# Nanobody variants against a barstar domain protein

The target is a barstar (barnase inhibitor) domain-containing protein from Actinomycetes.

Target sequence: MPFPRPPIRSELPWLTSGPLWRIHVDGQEELDAFLHRWDYERVILEGSRMTTRASAHAHLHEVFDLAAWAGPNWDAFNDAFGHWVTQHDGIRLAVIWRDLDIAAAAAPASTAEMVWGLLECKVGDMPTLNPRNTAEITMDLFVVGDGDDFDRPT

Starting nanobody, numbered sequentially along the chain: EVQLLESGGGEVQPGGSLRLSCAASGFTFSVAILSWYRQAPGKQREWVSVIQVGIRTHYAESVKGRFTISRDNAKNTLYLQMSSLRAEDTAVYYCTSSIKRGPGLFGFTIYWGQGTLVTVKP

Folding the sequences together gives this model.
Amino acid sequence: MPFPRPPIRSELPWLTSGPLWRIHVDGQEELDAFLHRWDYERVILEGSRMTTRASAHAHLHEVFDLAAWAGPNWDAFNDAFGHWVTQHDGIRLAVIWRDLDIAAAAAPASTAEMVWGLLECKVGDMPTLNPRNTAEITMDLFVVGDGDDFDRPT
Amino acid sequence: EVQLLESGGGEVQPGGSLRLSCAASGFTFSVAILSWYRQAPGKQREWVSVIQVGIRTHYAESVKGRFTISRDNAKNTLYLQMSSLRAEDTAVYYCTSSIKRGPGLFGFTIYWGQGTLVTVKP
């Protein structure tokens, strides 16, 4: 059984809404402390490496250490990630997208598509949605950037 | 109207240096995310460097340590200082400005300059 999801807004009361947690770079230290306190496993996406659709998918596969022959597309990621989850049962996972504003500035449509894909990782073969697979994780998506679209500590 | 005009390209020997400039107008320069891209003959366009609204910069691995991106908000000008140039750096270099025109995290519109040619002689 995965650990219960912490009440993120109670722990980080300066955040305005989920499920997409928008962290201003000024809030990174508080985010890091929260993730440490709650024993989150951390996966880092580097937005400066995600400036095209292809490079974003390649980077996503790289950080999850997925098979290199898998194509850089959502079908390939869904298959590989389902396997990844069975090997990481019972964790809290934080996917932290650093410099999301760089990725969005370079490729707004594909960046939006990827954010939605990560938020909707409950299609079909995901363990939390497949009753034959007992592997379970808690996954939270944090996007980090500079500017007014990201929430700041007070 | 948004305009981006690159300059400073030319021919240079291996190991030489060039400074590219991008003069910008028609938008609030200080809040734009600014980048350099390049396209070598017969190759796909590739990202080179970006400078965020603040002072945070990022570089492609192939140019890290040799190129420096900077911005002068008073002059509405983006720069790329290129050092230790190699034959592989031969390309047309483009500056870009990503400007928030729509709502939310993804409301960027991307504007491109016409390019300036950099040739590093063999």

Every structure and outcome here is a computed prediction, and none has been confirmed by experiment.

## The CDR3 loop

As long as p.Phe108Trp is included, the binder is predicted to outbind the starting design. Phe108 in CDR3 lies against target helix residues Ala104, Ala105 and Pro108, whereas tryptophan keeps only the two alanines. Its broader ring may cover their small methyl groups more fully. This variant becomes the parent sequence, the best design so far and the basis for comparison.

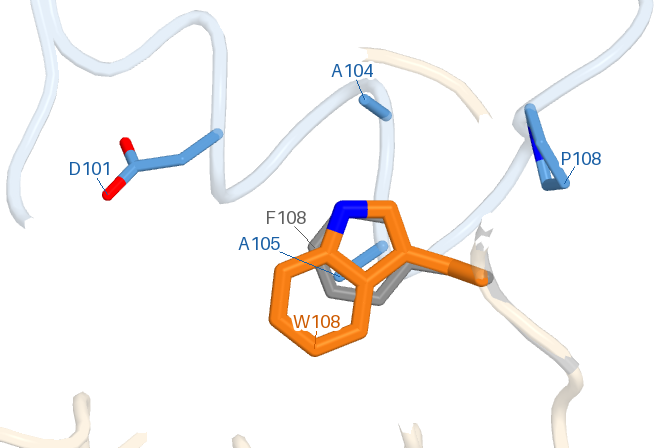
The p.Phe108Trp site, with the old side chain gray, the new one orange, and target Asp101, Ala104, Ala105 and Pro108 blue. Only one of the repeated predictions is pictured each time, with dashes for its possible hydrogen bonds; the description keeps to bonds found in a majority of the models.

With p.Gly104Ser, modelled binding holds steady. Glycine and serine both just graze target Asp149. Elsewhere, binder Ile33 gains contact with target Asp101 and binder Gln52 gains a hydrogen bond to target Asp99, while binder Leu105 loses target Arg22. The parent sequence stays.

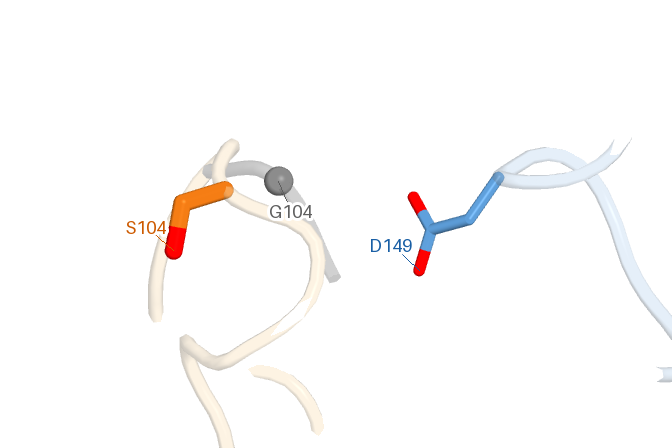
The p.Gly104Ser site beside target Asp149.

The entry for p.Leu105Val reads: probably a worse binder, by prediction. Leucine sits among target Arg22, Leu100, Asp149 and Phe150, and the shorter, beta-branched valine reaches the same residues. The contacts do not explain the drop, and leucine is kept.

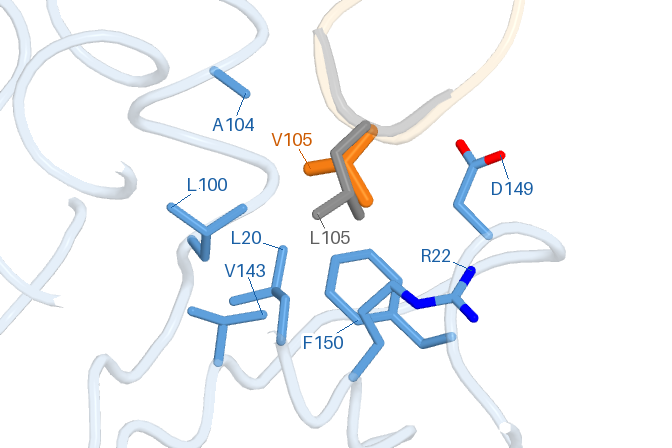
The p.Leu105Val site among target Leu20, Arg22, Leu100, Asp149 and Phe150.

## CDR2 and CDR1, with neighbouring CDR3 positions

Provided p.Gln52Tyr is present, the binder's hold is expected to loosen sharply. Gln52 in CDR2 rests against target Ile102, but the tyrosine variant cannot be placed reliably on the target. A rigid aromatic ring may be too bulky beside this helix. The substitution is dropped.

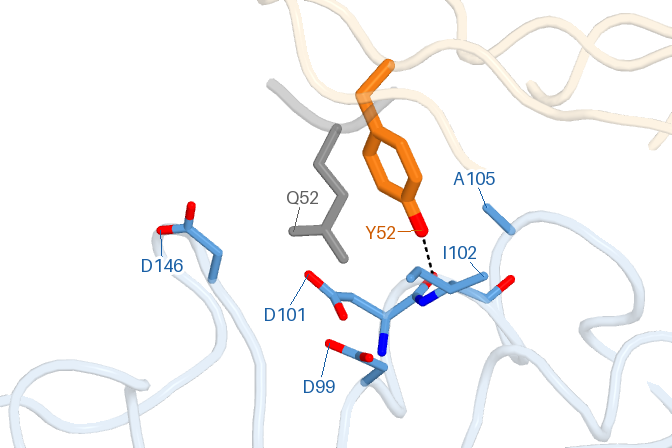
The p.Gln52Tyr site with target Asp99, Asp101, Ile102 and Asp146.

For p.His58Tyr with p.Gly104Gln, the computed interface is likely far worse than that of the parent sequence. Binder His58 contacts target Ser48 and Ile102 and hydrogen-bonds to Asp99, while binder Gly104 only brushes target Asp149. The variant has no trustworthy bound arrangement. Both substitutions add bulk, but their effects cannot be separated, and neither is kept.

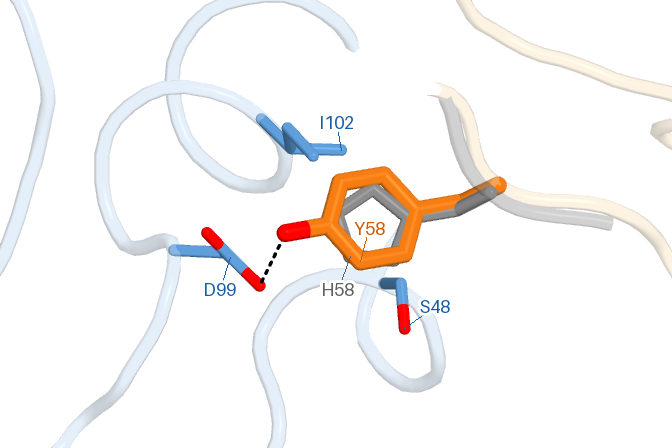
The p.His58Tyr site with target Ser48, Asp99 and Ile102.

As long as p.Ile33Asn and p.Leu105Lys are included, the binder is predicted to fall far short of the parent sequence. Ile33 in CDR1 touches target Ala105, and binder Leu105 occupies the patch around target Leu100 and Phe150. With both replaced, the binder's position becomes uncertain. Polar groups may be costly to bury against these nonpolar side chains, though either substitution could be responsible. Both are discarded.

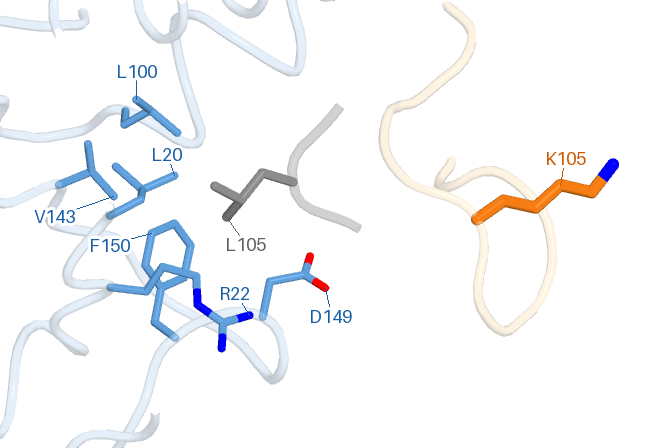
The p.Leu105Lys site, with the variant laid onto the earlier design's pose, near target Arg22, Leu100, Asp149 and Phe150.

With p.Val31Lys and p.Ile110Met, modelled binding rises. Binder Val31 has no consistent partner, whereas lysine just reaches target Asp148. Binder Ile110 lies against target Ala105, Ala106 and Pro108, and methionine retains only Ala106. Elsewhere, binder Ile33 picks up target Asp101, and target Asp99 gains a hydrogen bond from binder Gln52 and packing from binder His58. A positive charge near the target's acidic loop plausibly helps, but neither substitution is isolated here. Both enter the parent sequence.

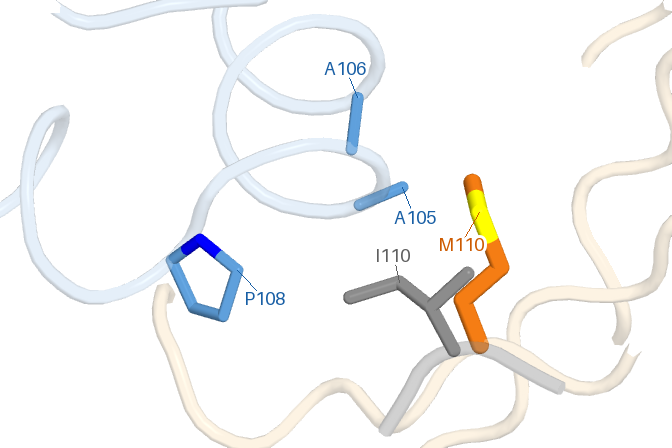
The p.Ile110Met site with target Ala105, Ala106 and Pro108.

## Around the target helix at Ala105

The entry for p.Ser98Ile reads: probably a much worse binder, by prediction. Ser98 in CDR3 sits against target Ala105 and hydrogen-bonds to its backbone. The variant yields no dependable complex. Isoleucine has no hydroxyl and needs more room, so a lost bond and crowding are both plausible causes. Serine stays.

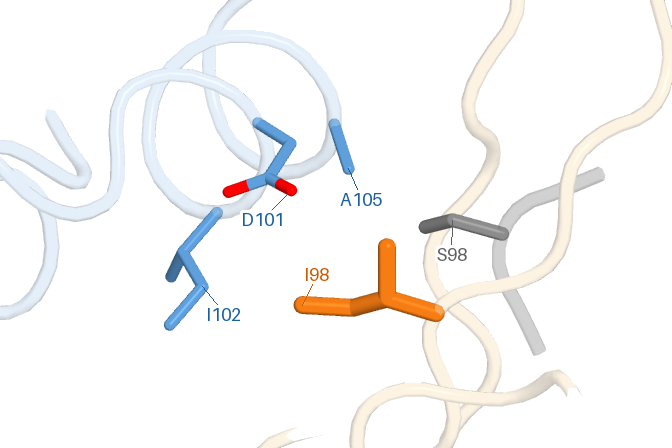
The p.Ser98Ile site with target Asp101, Ile102 and Ala105.

Provided p.Trp108Tyr and p.Met110Lys are present, the binder's hold is expected to loosen. Tyrosine covers target Ala104 and Ala105 as tryptophan does, though with a smaller ring. Methionine's packing against target Ala106 gives way to glancing lysine contacts with Ala105 and Ala106, and binder Gln52 loses its hydrogen bond to target Asp99. Thinner nonpolar cover of the helix may explain the pair's result. Neither substitution is carried forward.

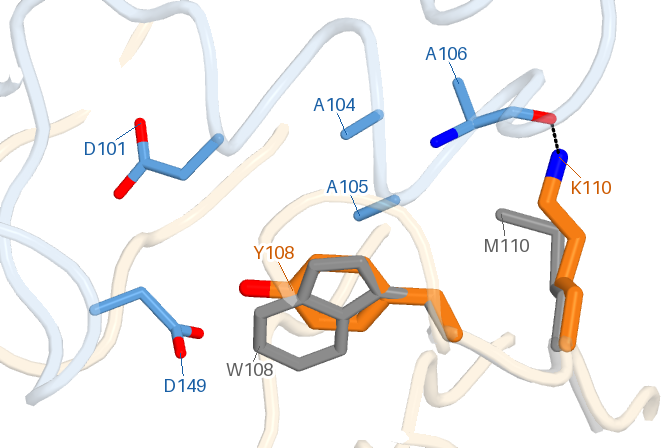
The p.Trp108Tyr and p.Met110Lys sites with target Ala104, Ala105 and Ala106.

For p.Ile33His with p.Val53His, the computed interface is likely far worse than that of the parent sequence. Binder Ile33 contacts target Asp101 and Ala105, and binder Val53 skims target Asp146. The variant's placement is too uncertain to give new contacts. Polar rings may fit poorly where these aliphatic side chains sit, although the blame cannot be divided. The parent sequence stands.

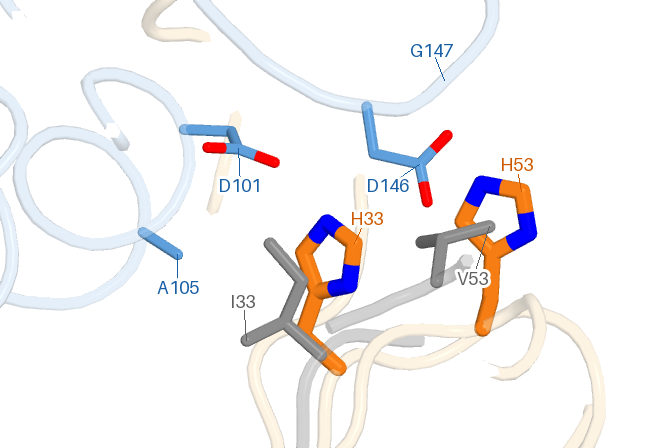
The p.Ile33His and p.Val53His sites with target Asp101, Ala105, Asp146 and Gly147.

## The target's acidic loop

As long as p.Gln52Ser is included, the binder is predicted to outbind the parent sequence. Glutamine at this stage hydrogen-bonds to target Asp99 and Asp101 and leans on Ile102, whereas serine hydrogen-bonds to target Asp146. Binder Arg56 gains a salt bridge to target Asp101 and contact with Gly145, while binder His58 loses target Ile102. A small polar residue may leave room for the arginine to settle among the aspartates, which also fits the poor result with tyrosine. Ser52 joins the parent sequence.

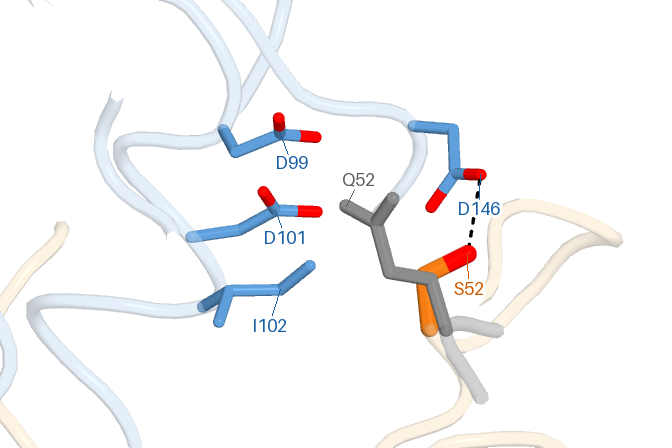
The p.Gln52Ser site with target Asp99, Asp101, Ile102 and Asp146.

With p.Leu105Val on this new parent sequence, modelled binding holds steady. Valine again keeps leucine's contacts with target Arg22, Leu100, Asp149 and Phe150. Its earlier penalty therefore seems to depend on the rest of the binder. Leucine remains.

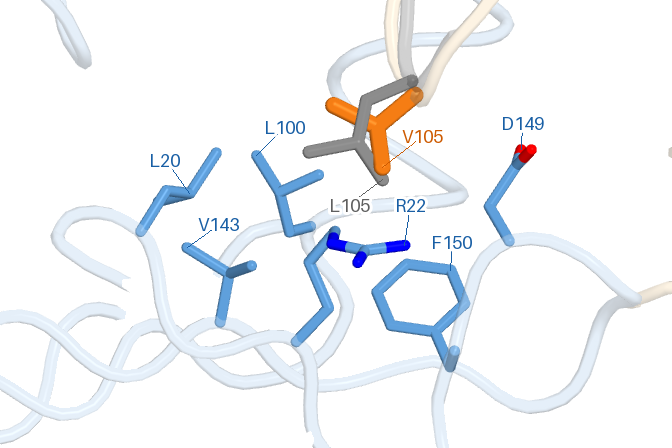
The p.Leu105Val site with target Arg22, Leu100, Val143, Asp149 and Phe150.

The entry for p.Gly104Ser in this background reads: probably a neutral change, by prediction. Either residue makes only marginal contact with target Asp149. Binder Leu105 again loses target Arg22, which suggests that this contact is dispensable. Glycine is retained.

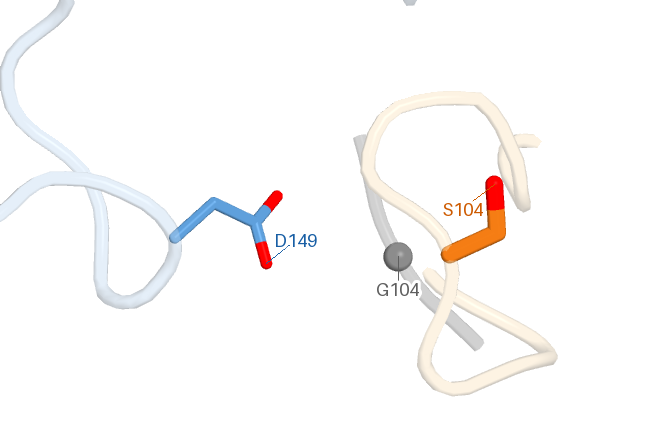
The p.Gly104Ser site near target Asp149.

Provided p.Lys31Leu is present, the binder's hold is expected to stay about the same. Lys31 now forms a salt bridge with target Asp148, which leucine scarcely reaches. The bridge seems to add little, perhaps because water competes for both charges. Lysine stays.

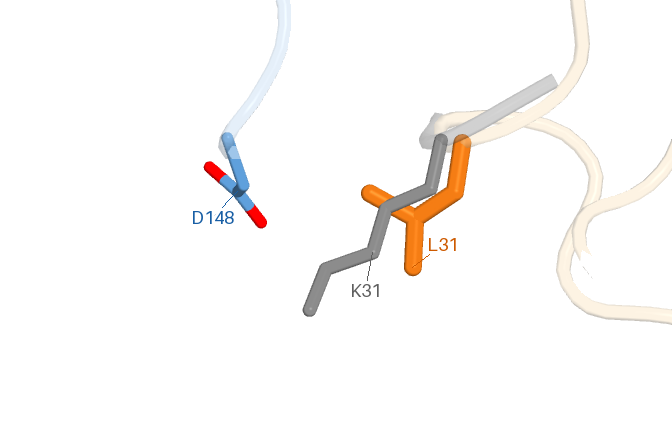
The p.Lys31Leu site beside target Asp148.

## The helical face and its margins

For p.Gly104Ser with p.Met110Lys, the computed interface is likely on a par with that of the parent sequence. Before and after, binder position 104 grazes target Asp149, and binder position 110 only brushes target Ala105 and Ala106. Methionine has little packing left to lose here. This hints that tyrosine at 108 contributes to the earlier paired loss, but the backgrounds differ. Neither substitution is adopted.

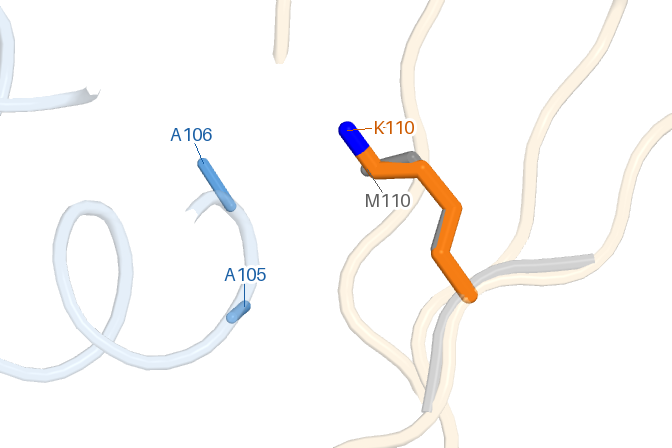
The p.Met110Lys site with target Ala105 and Ala106.

As long as p.His58Ala is included, the binder is predicted to track the parent sequence closely. Histidine contacts target Ser48 and Asp99 and hydrogen-bonds to the latter, while alanine keeps only a faint touch on Ser48. The bond may be redundant because binder Arg56 also engages target Asp99. Histidine is kept.

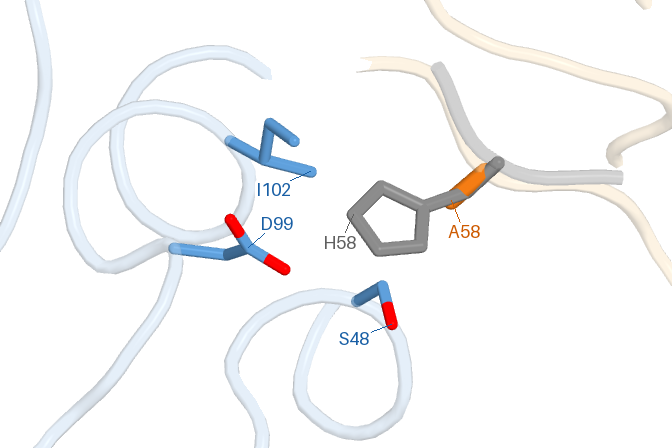
The p.His58Ala site with target Ser48, Asp99 and Ile102.

With p.Phe106Tyr, modelled binding is essentially unchanged. Both rings lie against target helix residues Thr111, Ala112 and Val115, and tyrosine also reaches Pro108. The shared aromatic ring probably supplies the useful packing. Phenylalanine remains.

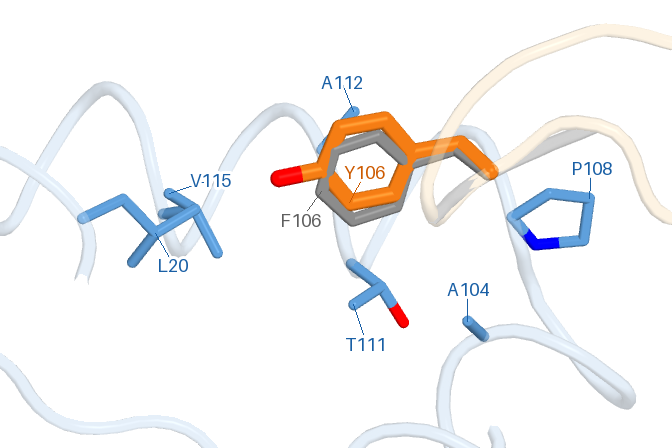
The p.Phe106Tyr site with target Pro108, Thr111, Ala112 and Val115.

The entry for p.Gly107Ala reads: probably a neutral change, by prediction. Neither residue makes lasting contact with the target, and CDR3 appears to accommodate the extra methyl group. The parent sequence is unchanged.

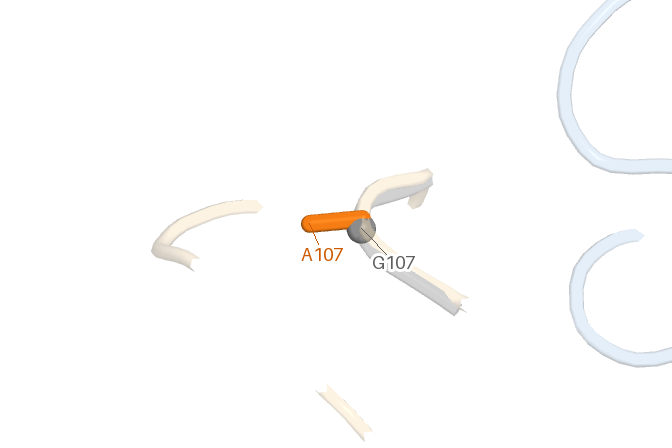
The p.Gly107Ala site, with no target residue close enough to be drawn.

## The whole interface

The best design of the series carries p.Val31Lys, p.Gln52Ser, p.Phe108Trp and p.Ile110Met. It ranks far above the starting design, and its interface is predicted with confidence.

Final sequence: EVQLLESGGGEVQPGGSLRLSCAASGFTFSKAILSWYRQAPGKQREWVSVISVGIRTHYAESVKGRFTISRDNAKNTLYLQMSSLRAEDTAVYYCTSSIKRGPGLFGWTMYWGQGTLVTVKP

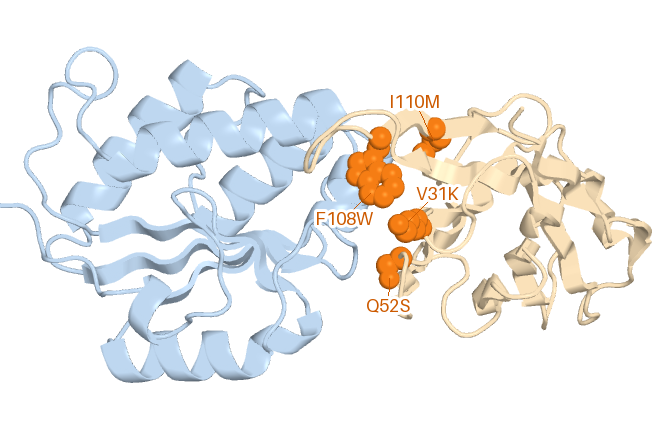
The whole final complex, with the target pale blue, the binder pale orange and the side chains that differ from the start as orange spheres.

The predictions favor nonpolar cover for the target's helical face and the adjoining patch. On the binder, that means tryptophan at 108 over target Ala104 and Ala105, an aromatic ring at 106 against target Thr111, Ala112 and Val115, and isoleucine at 33. Binder position 105 suits an aliphatic residue beside target Leu100 and Phe150, with leucine safer than valine.

They also favor small hydroxyl side chains at two binder positions: Ser98 bonds to the backbone of target Ala105, and Ser52 to target Asp146. Around these, binder Arg56 pairs with target Asp99, Asp101 and Asp146, and binder Lys100 with target Asp149, although no variant tests either residue. Binder positions 31, 58, 104, 107 and 110 tolerate the substitutions tried in the final background.

The clearest thing to avoid is bulk at binder positions 52 and 98. Polar replacements at 33 and 105, histidine at 53, tyrosine at 58 or 108 and glutamine at 104 also warrant caution, though the predictions disfavor them only as parts of paired substitutions.